Designing an antibody Fv against a Sulfolobaceae PqqD family protein

The binder covers a patch of strands and neighbouring loops on a PqqD family protein from Sulfolobaceae, where phenylalanines and valines lie among lysines and glutamates. All structures and binding effects here come from computation rather than experiment.

Target sequence: MELKKRIKLKEEKFGVVVFDTETEKVFVTNNIGKEIIEKLKEGKNLNQIVDELVKEYEEDSEQIRKDVNEFIEQLKKMDLVKE

Starting antibody: VH: DVQLQESGPSLVKPSQTLSLTCSVTGDSSNIPAWSWIRKFPGNRLEYMGYVFPYDLTDYNPSLKSRISITRDTSKNQYYLDLNSVTTEDTATYYCANRKLEYWGQGTLVTVSA VL: DIVLTQSPATLSVTPGNSVSLSCRASQSVGSKLHWYQQKSHESPRLLIKAASTLVSGIPSRFSGSGSGTDFTLSINSVETEDFGMYFCQQSLDDIGTFGGGTKLEIK

Here is the predicted structure of the unmutated complex.
């Protein structure tokens, strides 16, 4: 799974701004979403992303998995990732 | 519909900064990104760059760090600054949306000593 | 850079006849090729987007075809208001490039 080439990213202190150059839609995410996007850019899959966030935040792994899944599904719904 | 109008000086001296304003009127609610294009003598067109929300920009590599495109959404205005101009920057300057569907009427800027 | 080469540079036509204008890309742009008209003392006007989609409000005598590297703008039964410059532009790159133009003039 990886981000589509048509998107542009601007990293900010609050998170990241995502611009779809085809649809001209913009969305903004917080620093957790920014971390997920960074790991996608590194070529990591869903399980790797979840495992790393669980270690980093020492939080309930099921909640982190749920939050990551919801974010990835939002990216898929917006057609911003490819398999 | 949407209308665009360029404004600014028609004469700029070499080494100075060329500064232009694009004023947008009408319904622009579905147009998030705005661009500048120029037409040189001899009918060559060049896409200069664009700006969209959160000041994200993309610029023509040929203009490198000389170009800045900014916005003031409260005034429905977009701006071009082109630094260190030479006579080769003499052109008609157009503002448009990023997808080049709506164009201003253009303004001729001459760079001359 | 993706270079767009338009031919011919000048095309003379008697009103009522049909013409075709060529745009060739140095590498494939898929269907991300757009056509503009610019008459004297006017701004460019978008005619055709995405190789073949006629823009709302543009007369149906205009049509576009092609994909990849070879594109054609066709004008069926040229009218006197059609004379002027025609440019192609590619949007495969985020900052796209224009062709050098074809001048359509009265024969």
């Amino acid at each position: 799974m990886e981000l589509k080439k048509r998107i542009k990213l601007k990293e900010e202190k609050f998170g990241v701004v995502v611009f779809d150059t085809e649809t001209e839609k913009v969305f903004v995410t917080n620093n957790i979403g920014k971390e997920i996007i960074e790991k996608l850019k590194e070529g990591k899959n869903l399980n790797q992303i979840v495992d790393e966030l669980v270690k980093e935040y020492e939080e309930d792994s099921e909640q982190i998995r749920k939050d990551v899944n919801e974010f990835i599904e939002q990216l898929k719904k917006m057609d911003l990732v490819k398999e | 519909d949407v209308q665009l109008q360029e404004s600014g000086p028609s004469l700029v001296k070499p080494s100075q900064t060329l500064s232009l304003t694009c004023s947008v009127t009408g319904d622009s609610s579905n147009i998030p990104a705005w661009s500048w294009i120029r037409k040189f003598p001899g009918n060559r067109l060049e896409y200069m760059g664009y700006v969209f929300p959160y000041d994200l920009t993309d610029y023509n590599p040929s203009l490198k760090s000389r170009i800045s495109i900014t916005r003031d959404t409260s005034k429905n205005q977009y701006y071009l600054d082109l630094n260190s101009v030479t006579t080769e920057d003499t052109a008609t300057y157009y503002c448009a949306n990023r997808k080049l569907e709506y164009w201003g009427q253009g303004t001729l800027v001459t760079v001359s000593a | 850079d993706i270079v767009l080469t338009q031919s011919p540079a000048t095309l003379s036509v008697t009103p009522g006849n049909s013409v075709s204008l060529s745009c060739r890309a140095s590498q494939s742009v898929g269907s991300k090729l757009h056509w503009y008209q610019q008459k004297s003392h006017e701004s460019p006007r978008l005619l055709i987007k995405a190789a073949s989609t006629l823009v709302s409000g543009i007369p149906s005598r205009f049509s576009g075809s092609g994909s990849g590297t070879d594109f054609t703008l066709s004008i069926n039964s040229v009218e006197t208001e059609d004379f002027g410059m025609y440019f192609c532009q590619q949007s495969l790159d985020d900052i796209g490039t224009f062709g050098g133009g074809t001048k359509l003039e009265i024969k």

Numbering runs sequentially along each chain, without an antibody scheme. Binder residues are marked heavy or light; all others are the target's. Each round is compared with the parent sequence, the best design so far.

1. How do heavy P32Y, L56D and K99N with light D94E affect affinity? Result: Predicted affinity decreases sharply, and the parent sequence stays. In the parent, heavy Pro32 and heavy Lys99 rest against Glu24, the lysine also hydrogen-bonding to the Glu22 backbone. Heavy Leu56 contacts Lys10, and light Asp94 pairs with Lys8. The variant cannot be placed reliably, leaving the cause unclear.

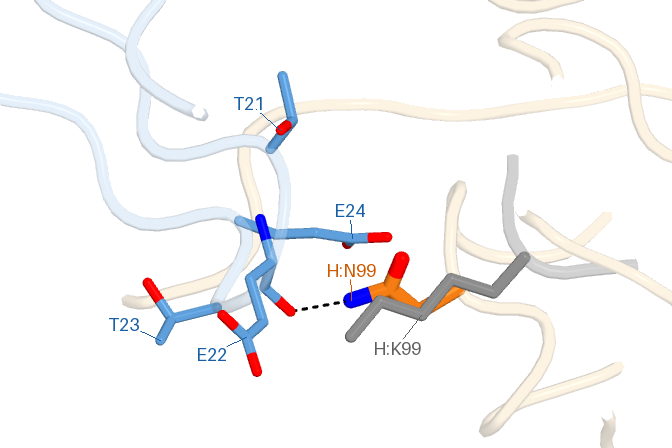
Heavy K99N near target Thr21, Glu22 and Glu24, with the old side chain gray, the new one orange and target residues blue. Throughout, dashed lines are the polar contacts of just the one model drawn; the description keeps to bonds found in a majority of the models.

2. Suppose heavy Y50E and D58S are introduced: what happens to binding? Result: It is predicted to weaken, so neither is kept. Heavy Tyr50 lies against Phe19, and heavy Asp58 forms a salt bridge with Lys8. No dependable model of the new complex emerges, but losing the aromatic packing or the charge pairing could be costly.

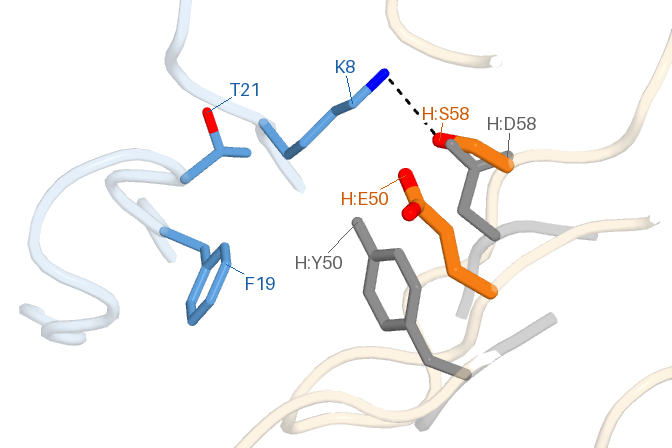
Heavy D58S and Y50E with target Lys8, Phe19 and Thr21.

3. Before heavy F52V, heavy L56V and light K32N go on the order sheet, do they hurt binding? Result: No, they are predicted to help, and this becomes the parent sequence. Heavy Val52 retains the Phe19 contact. Heavy Val56 reaches Lys8 and Val17 as well as Lys10, and neighbouring heavy Asp55 gains a backbone hydrogen bond to Lys10. Light Asn32 gives up the salt bridge to Glu22. A closer fit against the strands may outweigh that loss.

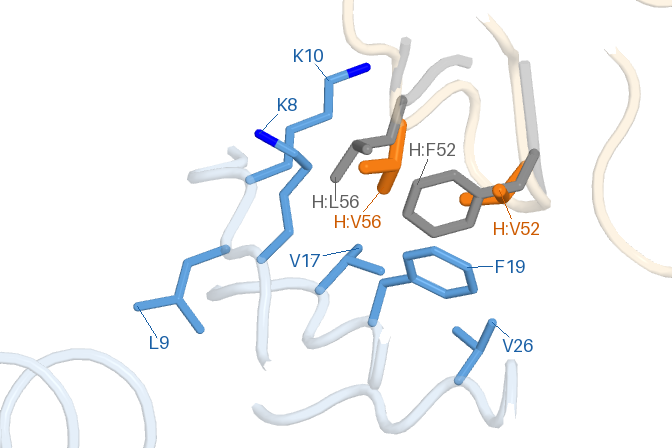
Heavy L56V and F52V with target Lys8, Lys10, Val17 and Phe19.

4. In what direction, if any, do heavy P53S, V56M, T57S and R98L move binding? Result: Downward in the prediction, so the parent sequence stands. Heavy Met56 adds contact with Leu9 and Phe19, but heavy Ser53 leaves Val26 and heavy Ser57 loses a faint touch on Lys8. Heavy Leu98 still packs, without arginine's salt bridge to Glu24 or hydrogen bond to the Thr21 backbone. Extra nonpolar contact apparently cannot cover these losses.

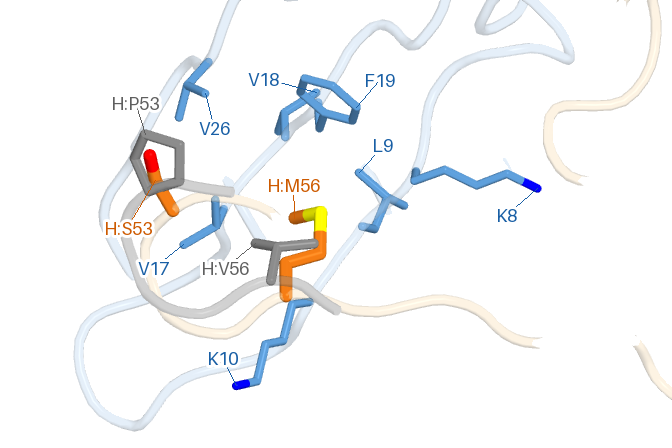
Heavy V56M and P53S with target Lys8, Leu9, Lys10, Phe19 and Val26.

5. Do heavy Y50F, V52S, D55L and D58W impair binding? Result: Yes, modelled binding is severely impaired, and they are dropped. In the parent, these CDR-H2 positions cover Phe19, hydrogen-bond to Lys10 and pair with Lys8. The variant's placement is uncertain, though exchanging acids for bulky hydrophobic groups may be unfavorable beside lysines.

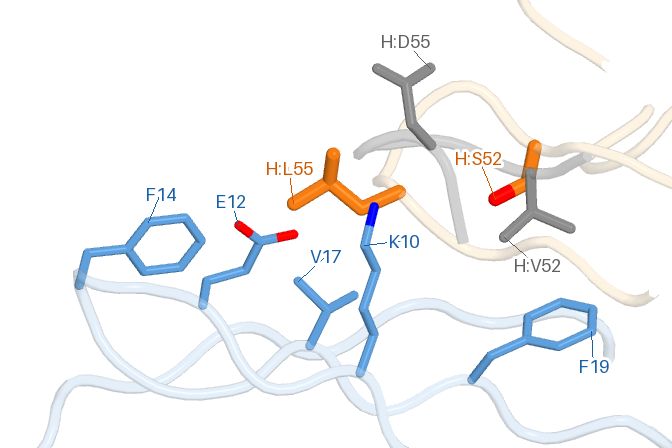
Heavy D55L and V52S, laid onto the parent's pose, with target Lys10, Val17 and Phe19.

6. Does binding rise after heavy V52F and light N32K? Result: No, predicted binding stays about flat, and the parent sequence is retained. Heavy Phe52 touches Lys10 and Val17 in addition to Phe19, while light Lys32, like the asparagine, finds no lasting partner. These reversions leave only heavy L56V from round 3, suggesting that it supplies most of that gain.

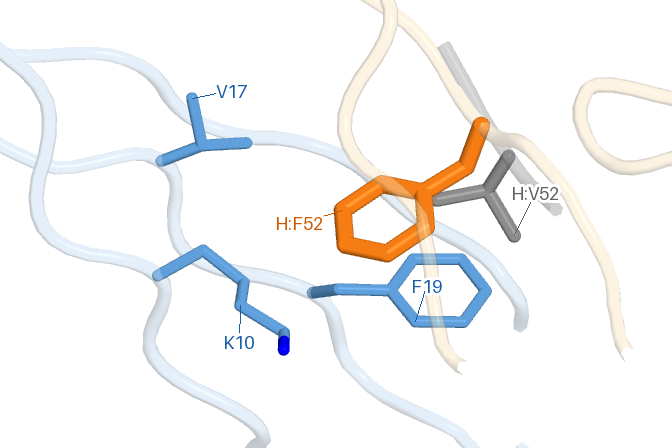
Heavy V52F with target Lys10, Val17 and Phe19.

7. What effect do heavy P53N and D58H have on affinity? Result: Computed affinity decreases, and neither carries forward. Heavy Asn53 only grazes Val26, where proline sits snugly. Heavy His58 stays against Lys8 but loses the salt bridge. Poorer nonpolar packing, the missing charge or both could be responsible.

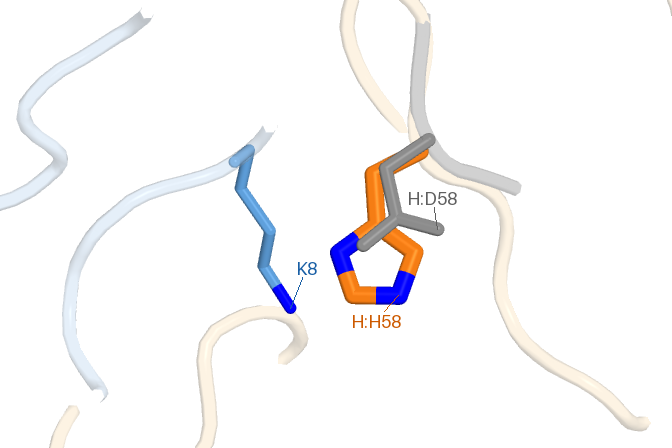
Heavy D58H beside target Lys8.

8. What happens to binding if heavy Y50R, P53V and Y54R are introduced with light D94H? Result: It is expected to weaken greatly, leaving the parent sequence in place. Heavy Tyr54 normally covers Val17, Val26 and Val28, with heavy Pro53 on Val26, heavy Tyr50 on Phe19 and light Asp94 paired with Lys8. The new contacts cannot be established, but arginines seem ill suited to a hydrophobic patch bordered by lysines.

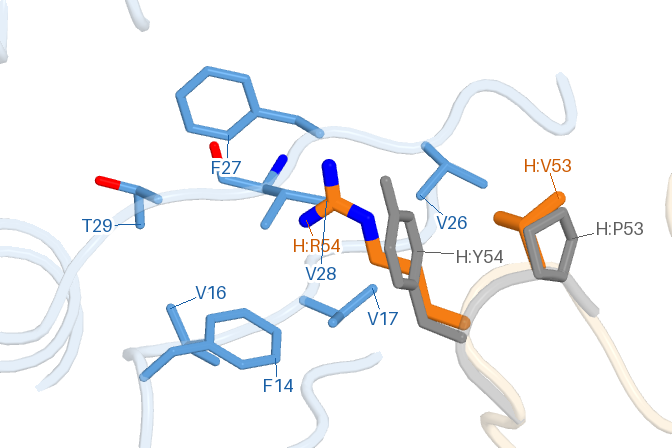
Heavy Y54R and P53V, overlaid on the parent's pose, with target Phe14, Val17, Val26 and Val28.

9. Would ordering heavy F52V's reversal (V52F), heavy V56Y, heavy R98H and light D93E cost any binding? Result: No, they improve predicted binding and form the new parent sequence. Heavy Phe52 extends from Phe19 to Thr21 and Glu24, while heavy Tyr56 trades Val17 for Phe19 and keeps Lys8 and Lys10. Heavy His98 replaces the Glu24 salt bridge with a hydrogen bond. Light Glu93 just brushes Arg6, which gains a salt bridge from light Asp94. Broader aromatic coverage and this pairing may offset losses such as heavy Tyr50 leaving Phe19, but no mutation is isolated.

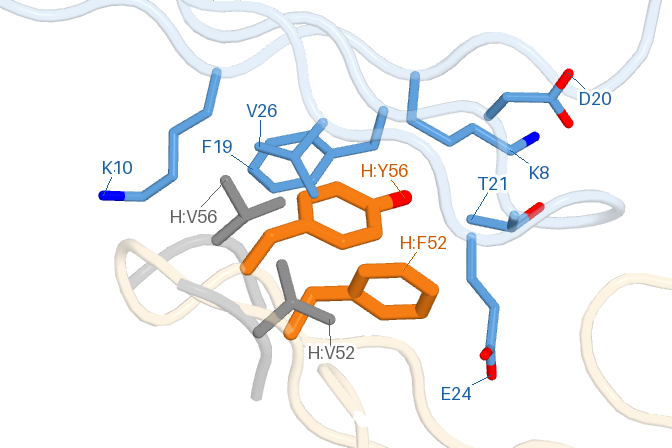
Heavy V56Y and V52F with target Lys8, Lys10, Phe19, Thr21 and Glu24.

10. Which way, if any, do heavy Y50W, D55E and Y56I with light L92F move binding? Result: Steeply downward in the model, so they are discarded. Heavy Trp50 gains packing against Lys8 and Thr21, and heavy Glu55 remains marginal. However, heavy Ile56 loses Lys8 and Phe19 while gaining Val17, and heavy Pro53 leaves Val26. Arg6 loses its hydrogen bond to the light position 92 backbone and its salt bridge to light Asp94, suggesting that the disruption involves both chains.

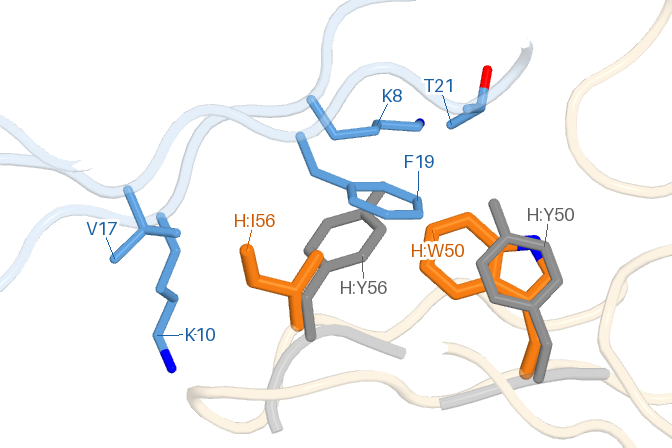
Heavy Y56I and Y50W with target Lys8, Lys10, Val17, Phe19 and Thr21.

11. Is binding impaired by heavy F52K and Y54I? Result: Yes, predicted binding suffers badly, and the parent sequence stays. Heavy Phe52 covers Phe19, Thr21 and Glu24, while heavy Tyr54 lies against Phe14, Val17 and Val28. The variant has no convincing bound arrangement; a charged chain and a smaller branched one may be poor substitutes for these rings.

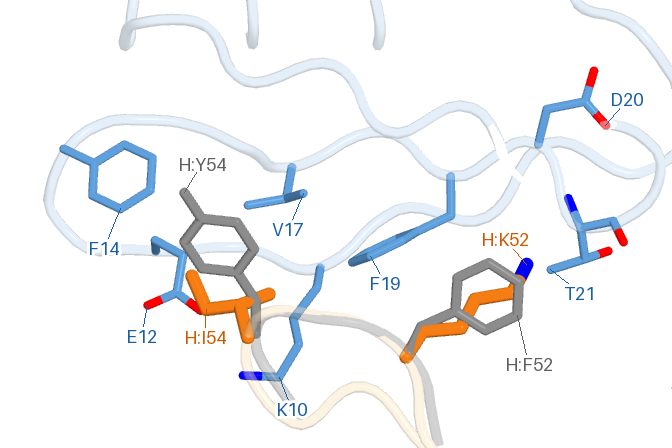
Heavy Y54I and F52K, placed on the parent's pose, with target Phe14, Val17, Phe19 and Thr21.

12. Does binding rise with heavy S28T and light S91E? Result: Yes, computed binding rises, making this the parent sequence. Light Glu91 keeps the backbone hydrogen bond to Arg6 and adds packing and a salt bridge there. Heavy position 28 has no stable contact before or after, and heavy Lys99 gains a hydrogen bond to the Glu22 backbone. Charge pairing with Arg6 is a plausible explanation, although neither mutation is tested alone.

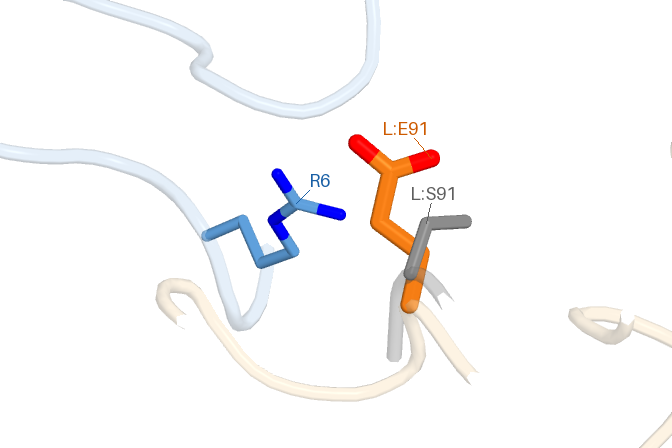
Light S91E beside target Arg6.

13. How does affinity respond to heavy F52Y, Y54W, D55W and Y56I? Result: Predicted affinity drops steeply, and none is kept. In the parent, this stretch of CDR-H2 covers Lys8, Lys10, Val17, Phe19 and Val28. Larger rings might crowd the strands, but the variant's geometry is too uncertain to tell.

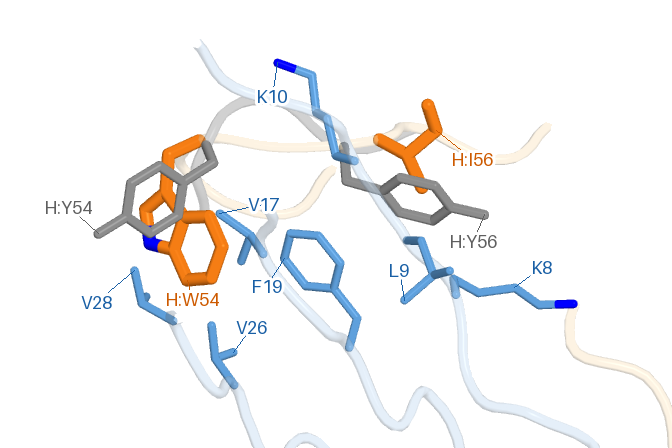
Heavy Y54W and Y56I, laid onto the parent's pose, with target Lys8, Lys10, Val17, Phe19 and Val28.

14. Suppose heavy Y50Q, H98N and K99R are combined with light E91W: how does binding fare? Result: It is predicted to weaken markedly, so the parent sequence holds. Heavy Tyr50 only skims Thr21, but heavy His98 hydrogen-bonds to Glu24, heavy Lys99 bonds to the Glu22 backbone, and light Glu91 pairs with Arg6. Tryptophan cannot supply that salt bridge; beyond this, the unreliable model leaves the cause open.

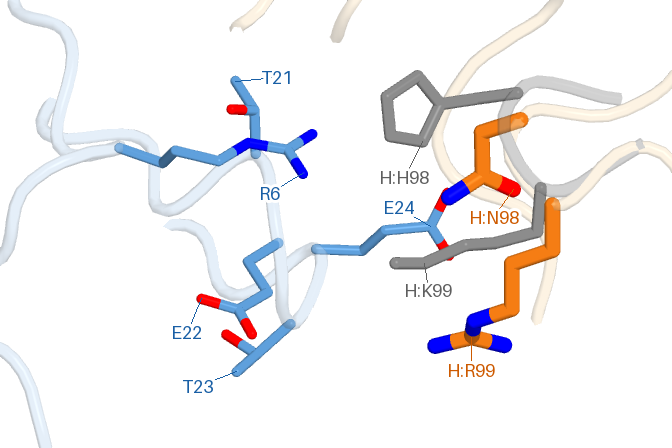
Heavy K99R and H98N, overlaid on the parent's pose, with target Thr21, Glu22 and Glu24.

15. Before light N32K and L92Y are ordered, do they hurt binding? Result: No, they are essentially neutral in the prediction, and the parent sequence is kept. Glancing contacts become a salt bridge from light Lys32 to Glu22 and a hydrogen bond from light Tyr92 to Lys5. Light Glu91 loses its Arg6 salt bridge, which may cancel those gains.

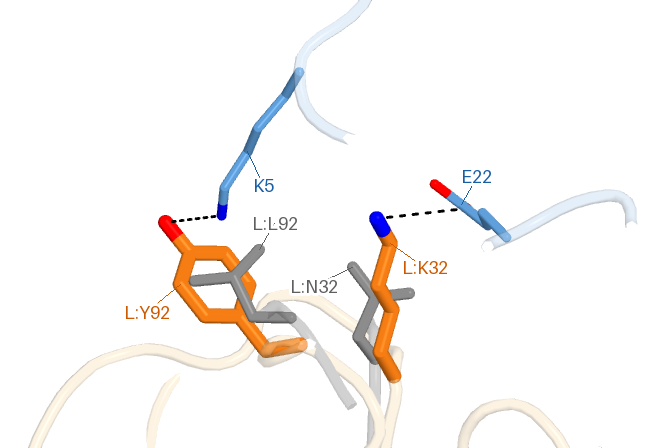
Light L92Y and N32K with target Lys5 and Glu22.

The best design overall comes from round 12: VH: DVQLQESGPSLVKPSQTLSLTCSVTGDTSNIPAWSWIRKFPGNRLEYMGYVFPYDYTDYNPSLKSRISITRDTSKNQYYLDLNSVTTEDTATYYCANHKLEYWGQGTLVTVSA VL: DIVLTQSPATLSVTPGNSVSLSCRASQSVGSNLHWYQQKSHESPRLLIKAASTLVSGIPSRFSGSGSGTDFTLSINSVETEDFGMYFCQQELEDIGTFGGGTKLEIK

It carries heavy S28T, L56Y and R98H with light K32N, S91E and D93E. It is predicted to bind far better than the starting antibody, with moderate confidence in the modelled interface.

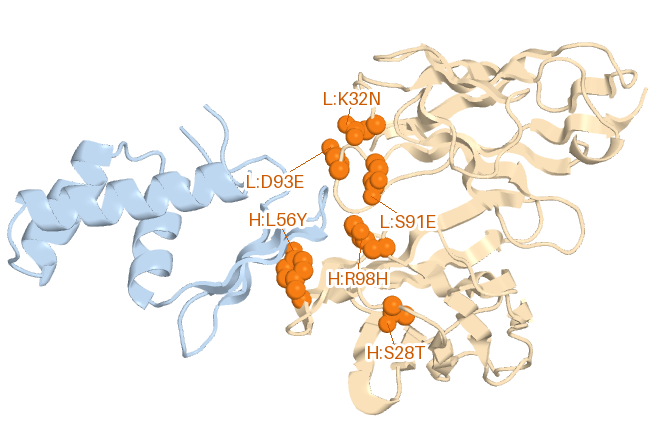
The whole final complex, with the target pale blue, the binder pale orange and side chains that differ from the start as orange spheres.

What does this target want from a binder? The predictions favor aromatic coverage of its strands: heavy Phe52 on Phe19, heavy Tyr54 on Val17 and Val28 with a backbone hydrogen bond to Lys10, and heavy Tyr56 across Lys8, Lys10 and Phe19. Valine also serves at heavy position 52 in an earlier background. Around this core, they favor hydrogen-bonding side chains at heavy His98 and heavy Lys99, facing Glu24 and Glu22, and acids at light Glu91 and light Asp94, facing Arg6.

The predictions discourage placing charges on the hydrophobic patch or enlarging several CDR-H2 residues together. Every variant replacing heavy-chain Tyr50, Pro53, Tyr54, Asp55, Asp58 or Lys99 fares worse, so these are sensible to keep, although each is changed only alongside other mutations.